The target is a DUF4375 domain-containing protein from Burkholderiaceae.

Target sequence: MSRFNVSRLFELPPKADLVDRNGWTLDHWDRYGFAGWDDGCASFFMNLLPSRLDGPAWAFGDRAAEIGSPFVLQQILRIVFNVDQAGVDQGWFAFKPGMAERLISDRDTYFDRHPVAPDAREAAEDLIAAFREEDASYRTDVAPRLLDEGWLLVHALAKPEEQLPTVRDAMVA

Starting minibinder sequence: MSRRRLLLVRHILRERGSRDPDYDTEEGLREILREDEEFAEFLANPENAEAYISWAKERGYNERYIDLVRRLAEVAREIERR

Predicted structure:
Amino acid sequence: MSRFNVSRLFELPPKADLVDRNGWTLDHWDRYGFAGWDDGCASFFMNLLPSRLDGPAWAFGDRAAEIGSPFVLQQILRIVFNVDQAGVDQGWFAFKPGMAERLISDRDTYFDRHPVAPDAREAAEDLIAAFREEDASYRTDVAPRLLDEGWLLVHALAKPEEQLPTVRDAMVA
Amino acid sequence: MSRRRLLLVRHILRERGSRDPDYDTEEGLREILREDEEFAEFLANPENAEAYISWAKERGYNERYIDLVRRLAEVAREIERR
């Protein structure tokens, strides 16, 4: 299981006041944006925790095997911040060196550490193969094509019930 | 039980599990609860624990994770029972 600030995983644009489609600034994502691998549902995740109860927030990857590739997390960020080809060419939200490999290692270590019964082994191998295919499918930086259809990805993964206040905000209310 | 409180449990376990590879041991569970007394009080309520477990099962969380949450809730009740 792993959890990183998004700023440790990705090269953030040099514009802290840049806003996502819900109005959250890049500076807010730098402080409260997190992504990683969740062993509990065998999925990558990414979320933005609001600093208080009354703001919308983002949550992705909360169902079993929903996000099998860290490159999907990159595409979500580029779509959510409406990054065009010029931003992609400037390296906006490119993975920092070694970080995509680290996330893939966290996923693969999970499957190595959790041996399955022989009757479940084929299903686990099929899932790993599907995740590797997902890695290849999303690895390239083809933002113009993906941006045209990328809102379907964001809407499919970002469920309204996944937008949350912080832990402290929930307990104060 | 509100959706916000359900996701609170998930957030805490993600944070702790990323920090400590032994978070799922008896001592690790006690440390989680010692660090956040409000969370411990929340999980000590069987209705809250059951609501979270039902929510996690619907999302396909594996049985090891479900058992971990059950163990955490049991430790929380033990701590609250003085």

Every structure and outcome described here comes from computational prediction, and none has been measured in an experiment.

The first step is Arg5Leu, in the binder's first helix, where the arginine makes no lasting contact with the target. Predicted binding is much weaker, and the starting design remains the parent sequence, the one on which the next replacement is made. The variant cannot be placed reliably on the target, and no lost contact explains why.

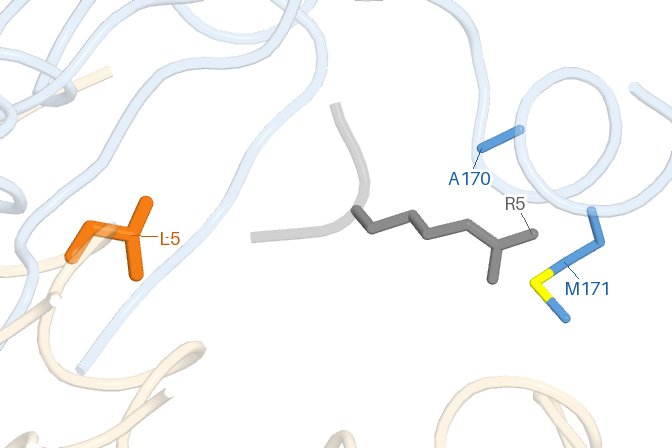
Arg5Leu is overlaid on the parent pose, with the old side chain gray, the new one orange, and target Ala170 and Met171 blue. The close-ups each come from a single predicted structure, whose polar contacts are dashed; only those that persist from model to model count as bonds in the text.

Tyr61Phe removes the hydroxyl from a binder loop residue that rests against target Gly40 and Cys41. The variant ranks far lower, and its position on the target becomes uncertain. Since the ring is preserved, the hydroxyl seems to matter, although it has no identified hydrogen-bond partner on the target.

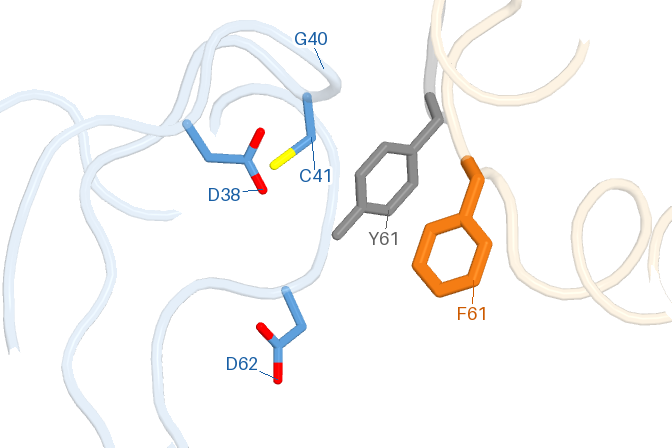
Tyr61Phe is overlaid on the parent pose beside target Asp38, Gly40, Cys41 and Asp62.

Leu13Val shortens a first-helix side chain that only grazes target Met1. The replacement is computed to be unfavorable. Valine still grazes Met1, but the binder shifts on the target. Beta-branched valine suits a helix less well than leucine, which might account for the movement.

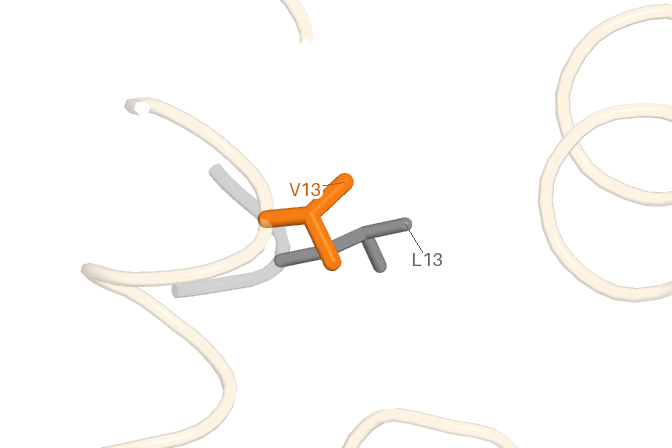
Leu13Val is shown with no target residue near enough to draw.

Arg59Lys alters the fourth helix, where the arginine lies against target Arg63 despite their like charges and shares a backbone hydrogen bond with target Ala64. This is predicted to be severely damaging, and no dependable pose emerges. Lysine keeps the positive charge, so arginine's reach or its flat guanidinium group may be what counts.

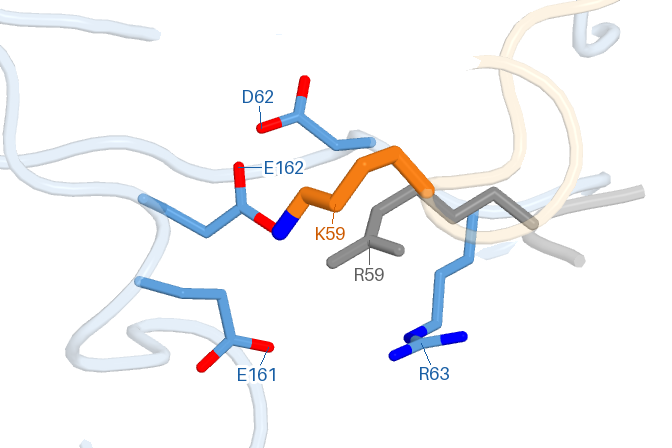
Arg59Lys is overlaid on the parent pose among target Asp62, Arg63, Glu161 and Glu162.

Asn62Thr changes a binder loop residue that nestles against target Gly40 and hydrogen-bonds to target Tyr110 and the backbone of Asp39 and Gly40. Predicted binding is weaker. Threonine keeps only the backbone-to-backbone bond with Gly40. Elsewhere, binder Trp55 gains contact with target Asp62, while binder Arg64 loses its hydrogen bond to target His114. Threonine probably cannot stand in for the asparagine amide.

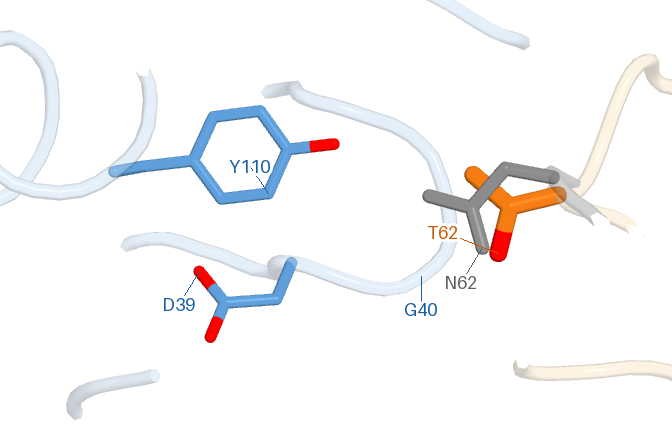
Asn62Thr appears with target Asp39, Gly40 and Tyr110.

Glu38Gly removes a third-helix side chain that has no regular partner on the target. The result ranks far below the parent sequence and has no well-defined placement. Glycine can loosen a helix, so the effect may pass through the binder's own fold, but the contacts offer no explanation.

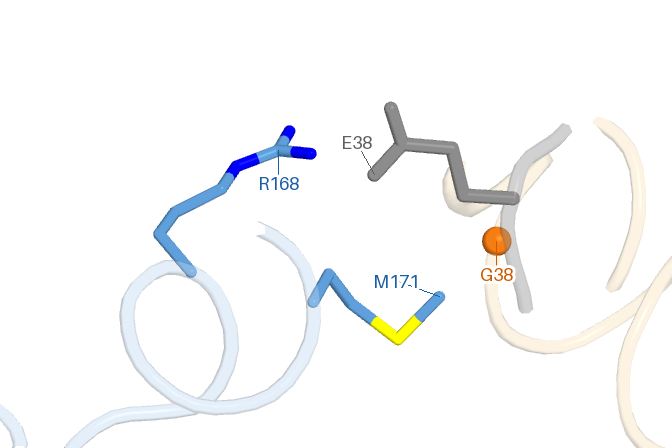
Glu38Gly is overlaid on the parent pose near target Arg168 and Met171.

Leu7Asp puts a charge in the first helix, at a leucine without steady target contact. It is computed to be highly unfavorable, leaving the arrangement of the complex in doubt. Aspartate is a poor helix former and is costly to shield from water, and either property could contribute.

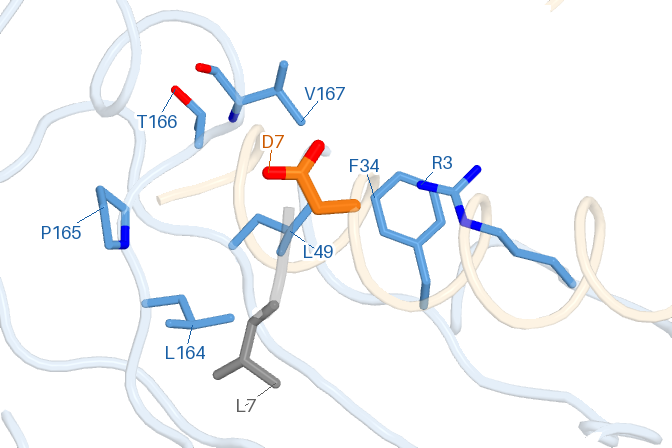
Leu7Asp is overlaid on the parent pose, with target residues including Phe34, Leu49, Leu164 and Pro165.

Arg59Asn puts a short, neutral amide in place of the binder arginine that touches target Arg63 and Ala64. Predicted binding is far weaker, with no trustworthy pose. Removing the like charge might have seemed helpful, but asparagine and lysine together suggest that arginine's shape matters more here than charge does.

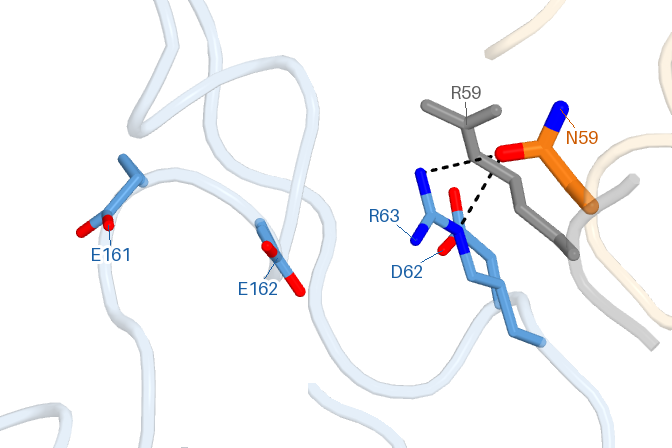
Arg59Asn appears with target Asp62, Arg63, Glu161 and Glu162.

Tyr23Thr takes the aromatic ring from a binder loop residue that just brushes target Met1. The replacement is predicted to be very damaging, and the binder finds no clear seat on the target. So faint a contact hardly explains the loss; the ring may instead support the binder's own structure.

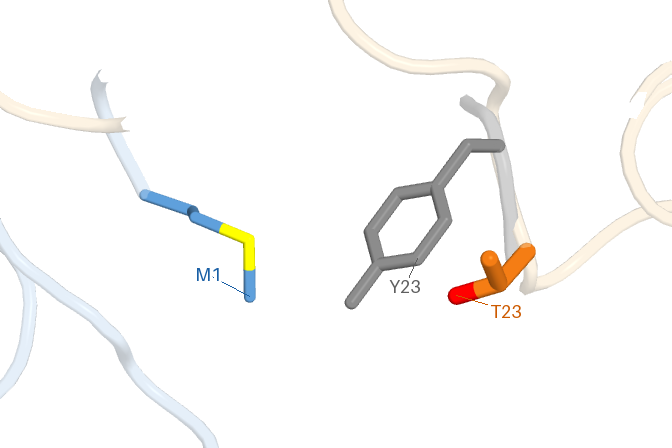
Tyr23Thr is overlaid on the parent pose next to target Met1.

Arg4Leu makes a first-helix position hydrophobic, where the arginine has no persistent contact with the target. This variant ranks much lower and cannot be positioned with confidence. The contacts leave the cause open, a reminder that a residue without a target partner is not necessarily free to change.

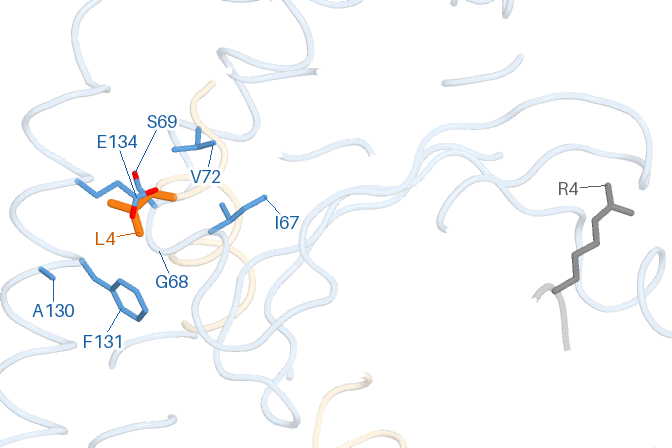
Arg4Leu is overlaid on the parent pose, with target residues including Ile67, Val72, Phe131 and Glu134.

Asn62Glu places an acid at the binder asparagine that bonds to target Asp39, Gly40 and Tyr110. It is computed to be unfavorable. Glutamate retains the Tyr110 bond and the backbone-to-backbone bond with Gly40, and binder Arg10 gains a salt bridge to target Asp38. As with threonine, however, the close fit on Gly40 and the side-chain bonds to the target backbone disappear, suggesting that these are asparagine's real contribution.

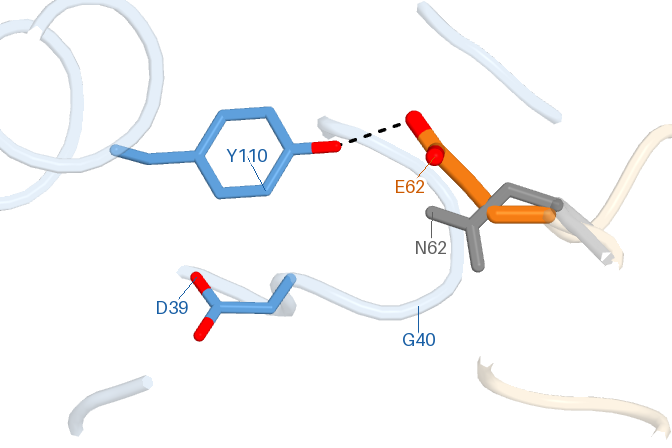
Asn62Glu is shown beside target Asp39, Gly40 and Tyr110.

Leu8Pro replaces a first-helix leucine that does not consistently touch the target. Predicted binding weakens sharply, and the pose is unresolved. Proline lacks the backbone amide hydrogen that helical bonding requires, so it plausibly distorts a helix that carries several interface residues.

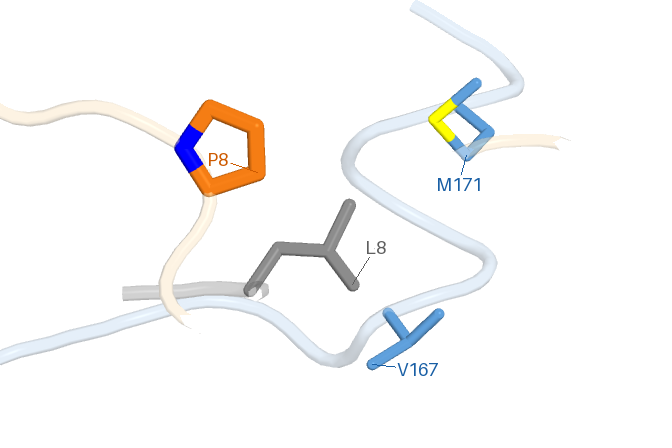
Leu8Pro is overlaid on the parent pose near target Val167 and Met171.

Ser18Ala removes the hydroxyl from a first-helix residue lying against target Ser2 and Arg3. The design ranks far lower, with no reliable placement. The hydroxyl may aid the local fit or stabilize this end of the helix, though no hydrogen bond to the target is evident.

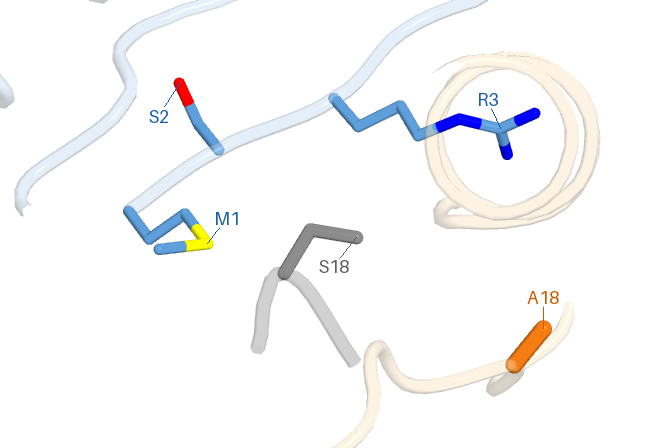
Ser18Ala is overlaid on the parent pose beside target Met1, Ser2 and Arg3.

Glu38Arg reverses the charge of the third-helix glutamate, which lacks a steady target contact. This is predicted to be strongly damaging, and the complex is poorly defined. Arginine is comfortable in helices, so helix loosening cannot explain both this result and the glycine one. The acid may serve a role within the binder.

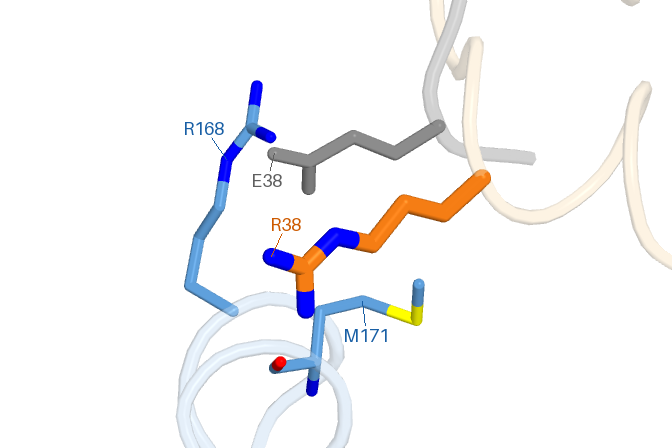
Glu38Arg is overlaid on the parent pose near target Arg168 and Met171.

Arg10Gln neutralizes a first-helix residue that presses against target Asp62 and forms a salt bridge with it. Predicted binding is stronger, and the variant becomes the parent sequence. Glutamine makes only glancing contact with Asp62, so its own contacts do not explain the gain. Perhaps a smaller, uncharged side chain lets the helix settle more comfortably on the target.

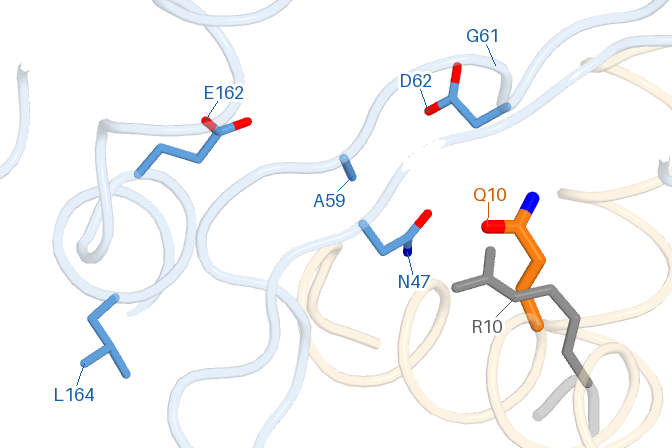
Arg10Gln appears with target residues including Asn47, Ala59, Gly61 and Asp62.

His11Ile changes the neighboring position, where the histidine of the new parent sequence touches target Phe34 and Leu49. The replacement is predicted to be advantageous and is carried forward alongside Arg10Gln. Isoleucine sits against target Asn47, Leu49 and Pro56, while salt bridges from binder Glu58 to target Arg63 and from binder Arg59 to target Asp62 are lost. A better hydrophobic fit on Leu49 and Pro56 probably outweighs those losses.

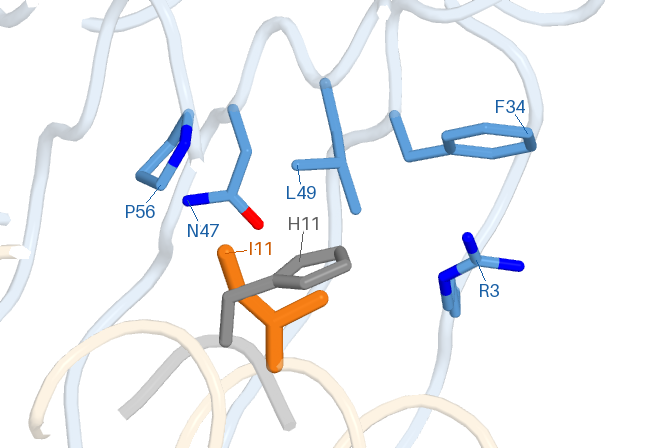
His11Ile is shown among target Arg3, Phe34, Asn47, Leu49 and Pro56.

Arg64Glu reverses a charge in the fifth helix, where the arginine leans on target His114. It is computed to be very unfavorable and is not kept. No convincing pose remains. Glutamate may fit His114 poorly, or be repelled by nearby target Asp39.

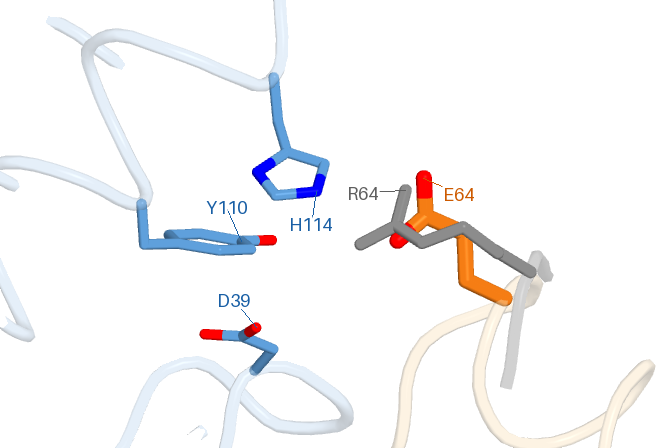
Arg64Glu is overlaid on the parent pose beside target Asp39, Tyr110 and His114.

The best design combines Arg10Gln and His11Ile. It ranks far higher than the starting design, and its interface is predicted with confidence.

Final sequence: MSRRRLLLVQIILRERGSRDPDYDTEEGLREILREDEEFAEFLANPENAEAYISWAKERGYNERYIDLVRRLAEVAREIERR

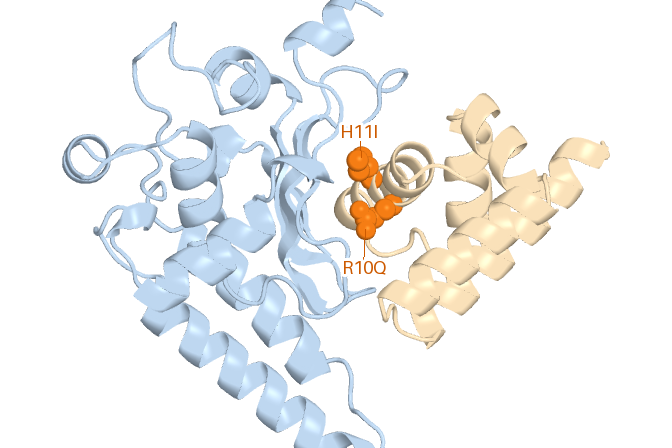
The final complex has the target in pale blue and the binder in pale orange, with the Arg10Gln and His11Ile side chains as orange spheres.

The predictions favor a binder whose first helix presents hydrophobic side chains to the target surface around Leu49, Gly55, Pro56 and Ala59. Binder Ile11 does this together with Leu7 and Leu8, which had no steady contacts at the start. Polar residues flank them: binder Arg3 pairs with target Asp62, binder Arg4 lies along target Asp54 and Gly55, and binder Arg14 pairs with target Asp38 while touching Phe45. Binder Glu15 and Ser18 meet the target's N-terminus. Serine is preferred to alanine at position 18, and glutamine to arginine at position 10.

The other main contact region runs through the binder's fourth and fifth helices and the loop between them. Here the predictions favor arginine at 59 against target Asp62 and Arg63, tyrosine at 61 against target Gly40 and Cys41, asparagine at 62 to bond with the target backbone, and arginine at 64 against target His114. Binder Asp36, Trp55 and Tyr65 also make contacts, but like binder positions 3, 14 and 15 they are untested.

The predictions argue against even conservative replacements such as Arg59Lys and Tyr61Phe, against aspartate at 7 or proline at 8, and against an acid at 64. They also favor retaining binder Arg4, Arg5, Leu13, Tyr23 and Glu38, whose importance the starting contacts do not reveal. Salt bridges need not all be preserved: both favorable replacements give some up, and the modelled target appears to reward a close fit along the first helix more.